The target is a CASTOR ACT domain-containing protein, possibly a single domain of it: MARMTLAVHSQLYSIHSFSPDASIAAEIFQQDMFFVGKTKDELSVVVPAELNLDSLEEESNWRCIEVIGPLGFSMTGILASVSGALADADISIFAISTFDTDYILVKRDKLSKAIIALKKKNYQITEY

The starting binder is a nanobody (VHH): EVQLVESGGGLVQAGGSLRLSCVASGIIFENAMRAWYRQPPGNERDWVATIKHVITVYADSVKGRFTVSRDNAKNTLYLQMNSLEPEDTATYYCWDNRYDIWGQGTLVTVSS

Predicted complex (target, then binder):
Amino acid sequence: MARMTLAVHSQLYSIHSFSPDASIAAEIFQQDMFFVGKTKDELSVVVPAELNLDSLEEESNWRCIEVIGPLGFSMTGILASVSGALADADISIFAISTFDTDYILVKRDKLSKAIIALKKKNYQITEY
Amino acid sequence: EVQLVESGGGLVQAGGSLRLSCVASGIIFENAMRAWYRQPPGNERDWVATIKHVITVYADSVKGRFTVSRDNAKNTLYLQMNSLEPEDTATYYCWDNRYDIWGQGTLVTVSS
Repeated sequence: MARMTLAVHSQLYSIHSFSPDASIAAEIFQQDMFFVGKTKDELSVVVPAELNLDSLEEESNWRCIEVIGPLGFSMTGILASVSGALADADISIFAISTFDTDYILVKRDKLSKAIIALKKKNYQITEY
Repeated sequence: EVQLVESGGGLVQAGGSLRLSCVASGIIFENAMRAWYRQPPGNERDWVATIKHVITVYADSVKGRFTVSRDNAKNTLYLQMNSLEPEDTATYYCWDNRYDIWGQGTLVTVSS
């Protein structure tokens, strides 16, 4: 059976929080990868670290681990499995699911530990 | 409606090469994740290779021998198969992650 492959992005990301009424800056849409989550309580934005945003709160120094595959058969519980492996290693995450796949952010200083933990669970790790 | 059509299968001698094609039609996304799977006679469908954007990943059994690529202008996914072995005999399928659809398959037979 093929091993699940995860890809580590080279960029650093920041997680920003804004008022729920804040406008989304146009420059965010110019980024190759960003995430926006809006609730009635906040506007949360994940962007590359080099982008300066005037946010209420910012958490810096995140690295991104993307689930690549294989995905063509039932892949239920992939996020739970990956996040469980990281939780077992005492690594905090910020997880994002899209239509296509899952993205797991970990702090930069935990990335090496995260990769070791994931390899012990038989994940294959590659780099963007 | 999105459809995938594989082609390029056939009979080849061990040590030979083949290039499979998978043409996508309908409303498609250029950078969608796509994969090749294969089903050996009498066996379950096995993963072969995946491409997403610039990332390519391979099953251990084909690593170094097979290369997945795509041509967005032609909406075509390719599988270049080199150093073929009889164990590579299978029906090869392409798969699109966005729509979770499969092609009809193309048969590859590798004779010893």

The site combines the target's strand residues Thr5, Ala7, Glu66, Ile68, Gly69, Gln124 and Thr126 with its loop residues Ala2, Pro70, Leu71, Gly72, Phe73, Phe99, Asp100 and Tyr128. Numbering is sequential along each chain, not by an antibody scheme.

Every structure and binding outcome here comes from computation, not experiment. Each round edits the parent, the best design so far, which at the outset has no reliable modelled pose.

## Round 1: positions 54 and 98

The binder takes isoleucine in place of Val54 in CDR2 and valine in place of Arg98 in CDR3. The variant ranks lower and is dropped. Neither design docks convincingly, so contacts offer no explanation.

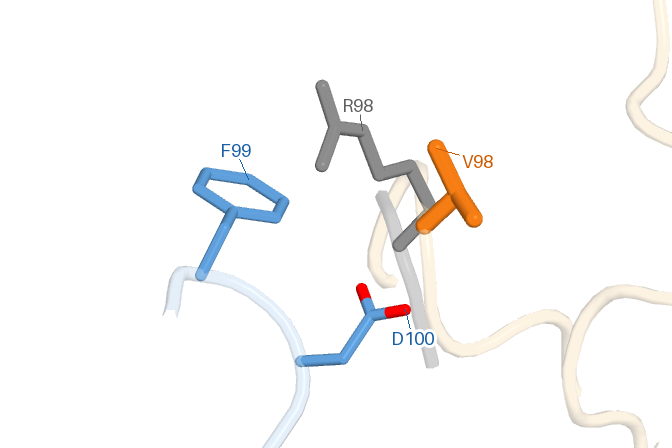
Valine in place of Arg98 near target Phe99 and Asp100, with the old side chain gray, the new one orange and target residues blue. The close-ups each come from a single predicted structure, whose polar contacts are dashed; the text counts only contacts that most of the models share.

## Round 2: positions 50 and 55

CDR2 receives lysine in place of Thr50 and tyrosine in place of Ile55. Predicted affinity falls, and the parent stays. The pose remains uncertain, leaving the cause open.

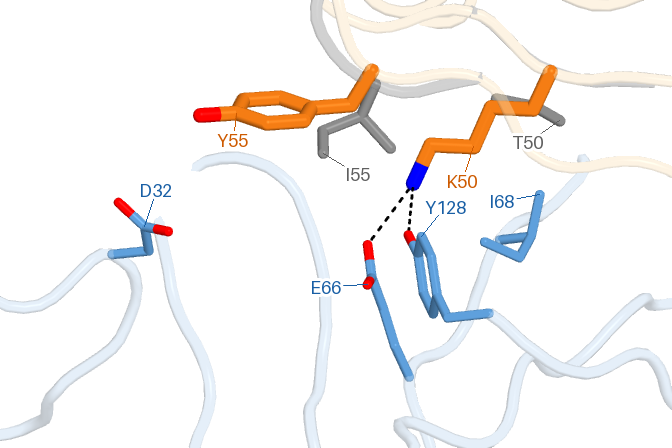
Lysine 50 and tyrosine 55 with target Asp32, Glu66, Ile68 and Tyr128, the old binder laid onto the new pose.

## Round 3: position 100

Leucine in place of the binder's Asp100 removes a charge from CDR3. This is a poorer predicted binder, again without a dependable pose, and it is set aside.

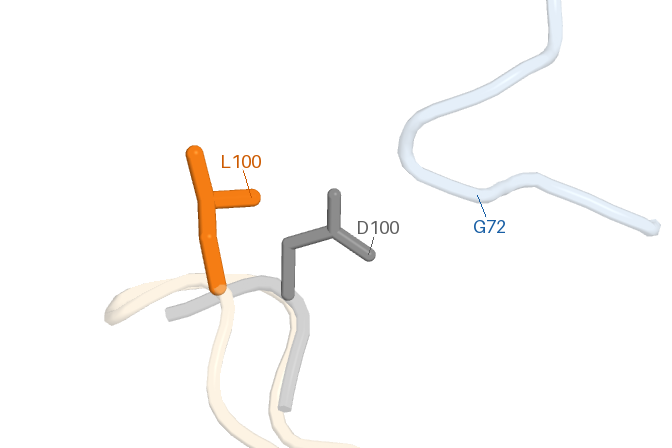
Leucine in place of binder Asp100, with target Gly72.

## Round 4: positions 52 and 57

The edits are histidine in place of Lys52 and isoleucine in place of Val57, two CDR2 residues with no established contacts. The pair comes out ahead in the prediction and is carried forward.

A credible pose now appears: His52 hydrogen-bonds to target Glu66, and Ile57 rests against target Thr5 and Gly69. Histidine is a less flexible donor than lysine, and isoleucine reaches further than valine. Either could help anchor the loop.

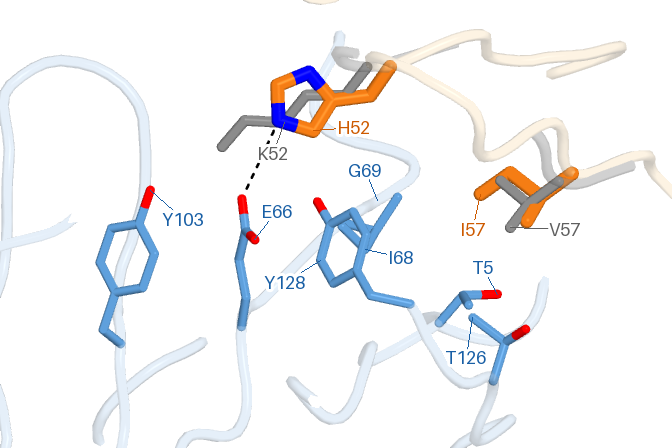
Histidine 52 and isoleucine 57 among target residues including Thr5, Glu66, Ile68 and Gly69.

## Round 5: positions 54 and 98

Glutamate goes in place of Val54, which grazes target Tyr128. Histidine goes in place of Arg98, which lies against target Phe99 and forms a salt bridge with target Asp100. The variant ranks higher and becomes the parent.

Glu54 now packs against Tyr128, while His98 contacts both Phe99 and Asp100 and hydrogen-bonds to the latter. The salt bridge seems dispensable, though the gain cannot be assigned to either edit.

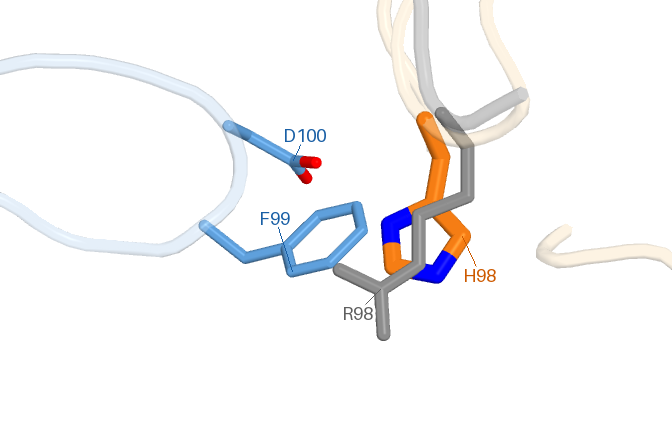
Histidine in place of Arg98, beside target Phe99 and Asp100.

## Round 6: positions 55 and 98

This round puts threonine in place of Ile55, which contacts target Ile68, Thr126 and Tyr128, and tyrosine in place of His98, the partner of target Phe99 and Asp100. Predicted affinity falls sharply, and both edits are discarded.

The model no longer settles on a pose. Threonine may be too small and polar for its largely hydrophobic patch, or tyrosine too long to reproduce histidine's hydrogen bond.

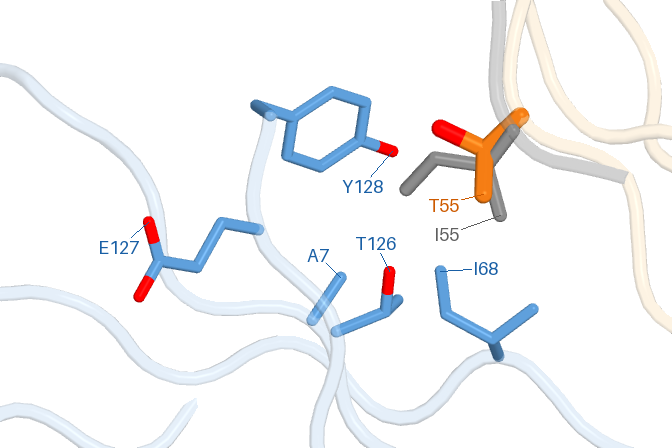
Threonine 55 with target Ile68, Thr126 and Tyr128, the variant laid onto the earlier design's pose.

## Round 7: positions 54 and 100

The binder gets leucine in place of Glu54, which touches target Tyr128, and lysine in place of its own Asp100, which has no stable contact. The prediction is essentially unchanged, so the parent stands.

Leu54 loses steady contact, and Lys100 only brushes target Phe99 and Asp100. Target Leu71 gains binder Asn97 as a neighbour but loses Trp95. Neither original acid looks essential, unless the edits offset each other.

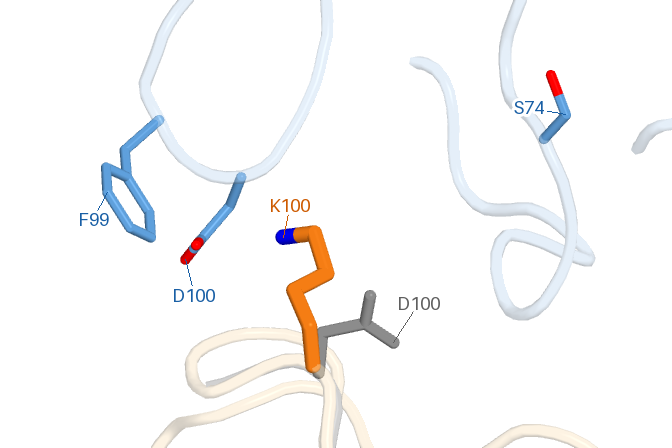
Lysine in place of binder Asp100, near target Ser74, Phe99 and Asp100.

## Round 8: positions 53 and 55

Here the edits are glutamine in place of His53, which leans on target Tyr128, and leucine in place of Ile55, which meets target Ile68, Thr126 and Tyr128. The variant ranks about level and is not adopted.

Both new residues keep those partners, although binder Ile57 slips away from target Gly69. Similar bulk may be enough at these positions.

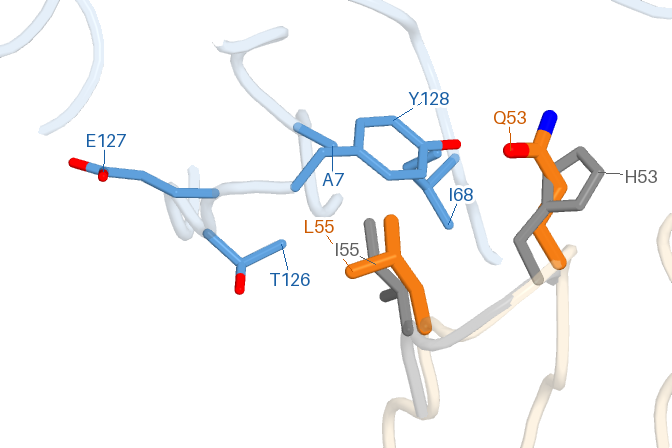
Glutamine 53 and leucine 55 with target residues including Ile68, Thr126 and Tyr128.

## Round 9: positions 54 and 57

Tyrosine goes in place of Glu54, next to target Tyr128, and serine in place of Ile57, which covers target Thr5 and Gly69. The result comes out far behind in the prediction and is dropped.

No trustworthy pose survives. Serine plausibly gives up needed nonpolar contact, but the bulky tyrosine could also be responsible.

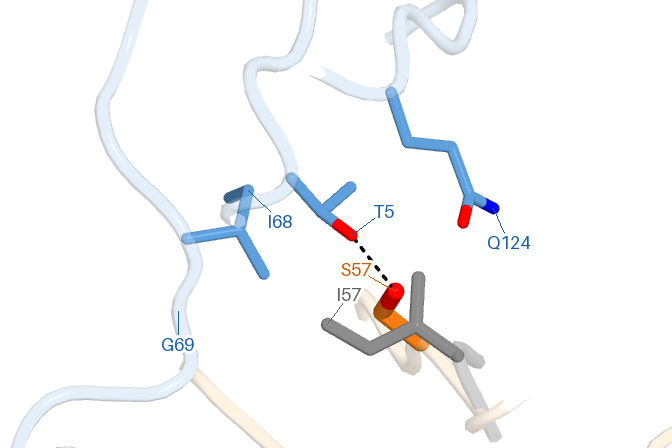
Serine in place of Ile57, with target Thr5, Ile68, Gly69 and Gln124.

## Round 10: positions 53 and 54

Two binder residues touching target Tyr128 change, with alanine in place of His53 and arginine in place of Glu54. The pair is expected to reduce affinity greatly and is not kept.

Ala53 still meets Tyr128, Arg54 scarcely does, and binder His52 gains contact with target Ile68. These modest shifts do not account for so large a drop.

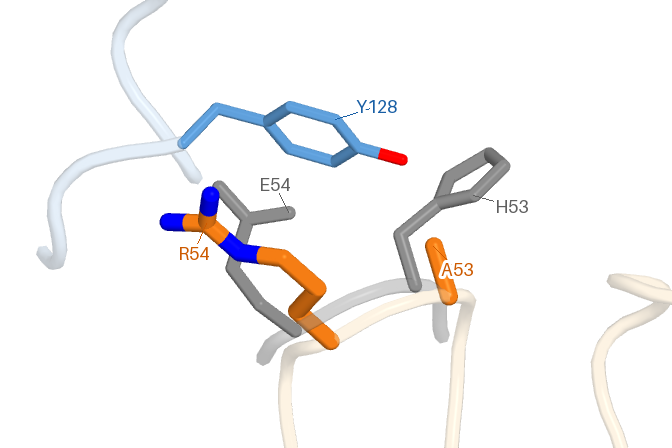
Alanine 53 and arginine 54 beside target Tyr128.

## Round 11: position 55

Leucine in place of Ile55 is now tested alone, at the patch formed by target Ile68, Thr126 and Tyr128. Predicted affinity holds steady, and isoleucine stays.

Leucine keeps all three partners, while binder Ile57 again loses target Gly69. The patch appears to accept either branching pattern in an aliphatic side chain of this size.

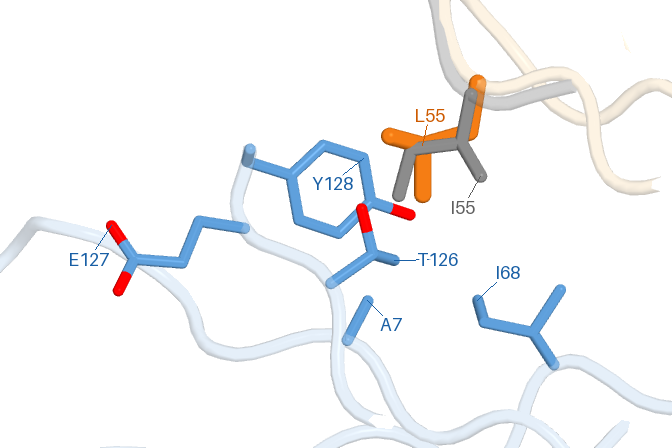
Leucine in place of Ile55, with target Ala7, Ile68, Thr126, Glu127 and Tyr128.

## Round 12: positions 54 and 100

The binder takes arginine in place of Glu54, the neighbour of target Tyr128, and glutamate in place of its own Asp100, which makes no lasting contact. This is a much poorer predicted binder, and the parent is retained.

The pose becomes unreliable. Arg54 is shared with round 10 and its partner edit here is conservative, so it is the likelier cause, though it is never tested alone.

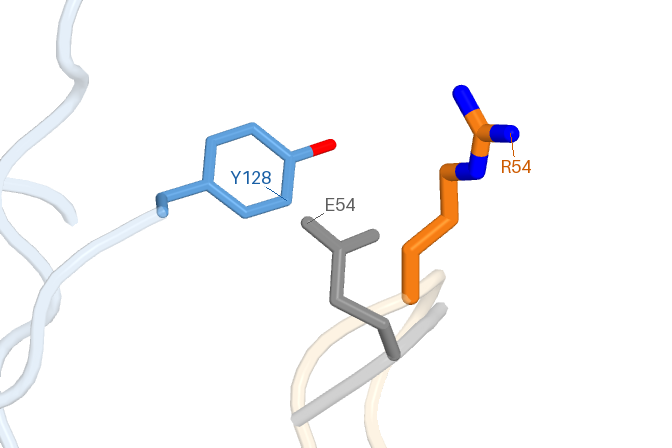
Arginine in place of Glu54, near target Tyr128.

## Round 13: position 32

CDR1 receives threonine in place of Ala32, which has no steady contact with the target. The edit is expected to enhance affinity and joins the parent.

Thr32 makes no steady contact either, so the interface does not explain the gain. An effect on loop shape is one possibility.

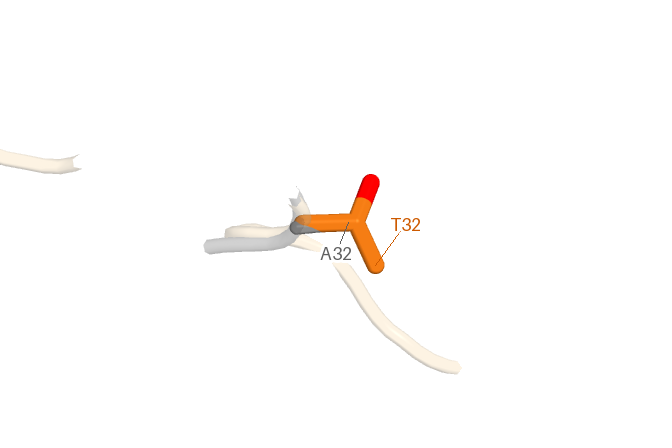
Threonine in place of Ala32, with no target residue close enough to draw.

## Round 14: position 97

Methionine goes in place of Asn97, a CDR3 residue that hydrogen-bonds to the backbone of target Asp100. The variant ranks lower, so asparagine remains.

Met97 still touches Asp100, but the hydrogen bond is gone. Nonpolar contact is apparently a poor substitute for pairing with this backbone.

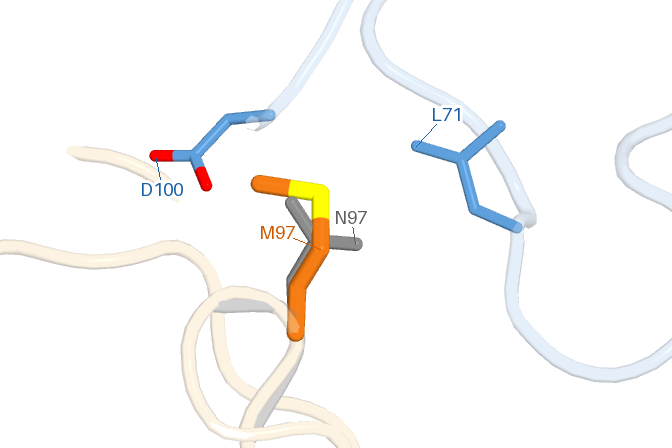
Methionine in place of Asn97, with target Leu71 and Asp100.

## Round 15: position 33

The edit is asparagine in place of Met33, a CDR1 residue lying against target Ile68 and Leu71. Predicted affinity rises, and the edit is carried forward.

Asn33 hydrogen-bonds to the backbone of Ile68. Binder His52 adds contact with Ile68 and a hydrogen bond to target Tyr128, and binder Asn97 reaches Leu71, while His53 leaves Tyr128. The short amide probably satisfies an exposed backbone group and lets neighbouring loops seat better.

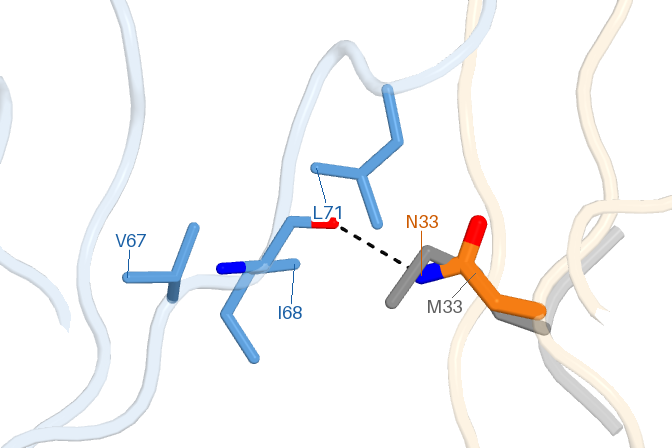
Asparagine in place of Met33, with target Val67, Ile68 and Leu71.

## Round 16: position 33

Leucine in place of Asn33 changes the residue bonded to the backbone of target Ile68. The variant ranks far lower and is discarded.

Leu33 touches Ile68 without a hydrogen bond, and binder His52 loses its contacts with target Glu66, Ile68 and Tyr128. Since both methionine and leucine trail asparagine, polarity seems to matter here, partly by supporting His52.

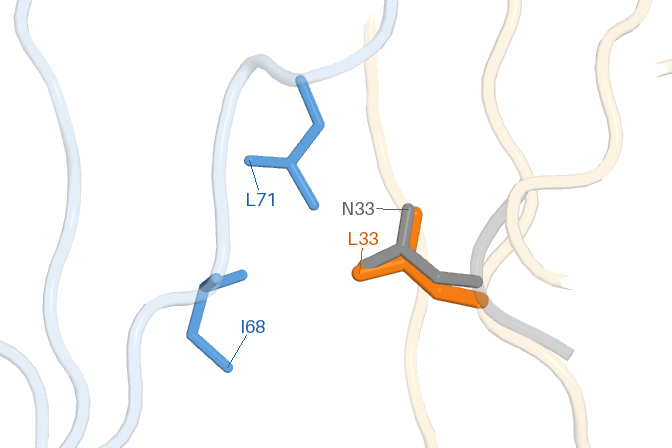
Leucine in place of Asn33, with target Ile68 and Leu71.

## The final design

The best design overall comes from round 15: EVQLVESGGGLVQAGGSLRLSCVASGIIFENTNRAWYRQPPGNERDWVATIHHEITIYADSVKGRFTVSRDNAKNTLYLQMNSLEPEDTATYYCWDNHYDIWGQGTLVTVSS

It carries the edits to Thr32, Asn33, His52, Glu54, Ile57 and His98, ranks far higher than the start, and has a confidently predicted interface.

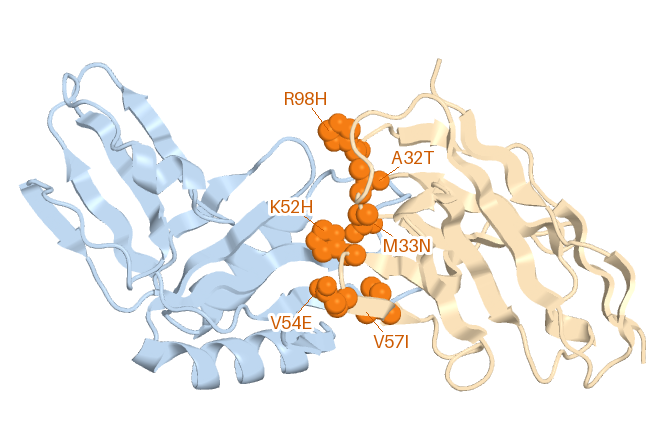
The final complex, with the target pale blue, the binder pale orange and side chains that differ from the start as orange spheres.

## What this target wants

The predictions favor compact hydrogen-bonding side chains at four binder positions. Asn33 and Asn97 pair with the backbones of target Ile68 and Asp100, and have the clearest support from single edits. His52 bridges target Glu66 and Tyr128, while His98 engages target Phe99 and Asp100.

Around these, the models favor hydrophobic packing: isoleucine or leucine at 55 against target Ile68, Thr126 and Tyr128, and isoleucine at 57 against target Thr5 and Gly69. Three unedited binder residues also contribute. Framework Tyr37 bonds to the backbone of target Gly72 and touches Phe73, framework Trp47 covers target Ala2 and Pro70, and Trp95 meets target Leu71 and Gly72. Threonine is preferred over alanine at 32, for reasons that remain unclear.

The predictions argue against methionine or leucine at 33 and methionine at 97. On the weaker evidence of paired edits, they also disfavor arginine at 54, small polar residues at 55 or 57, and tyrosine at 54 or 98.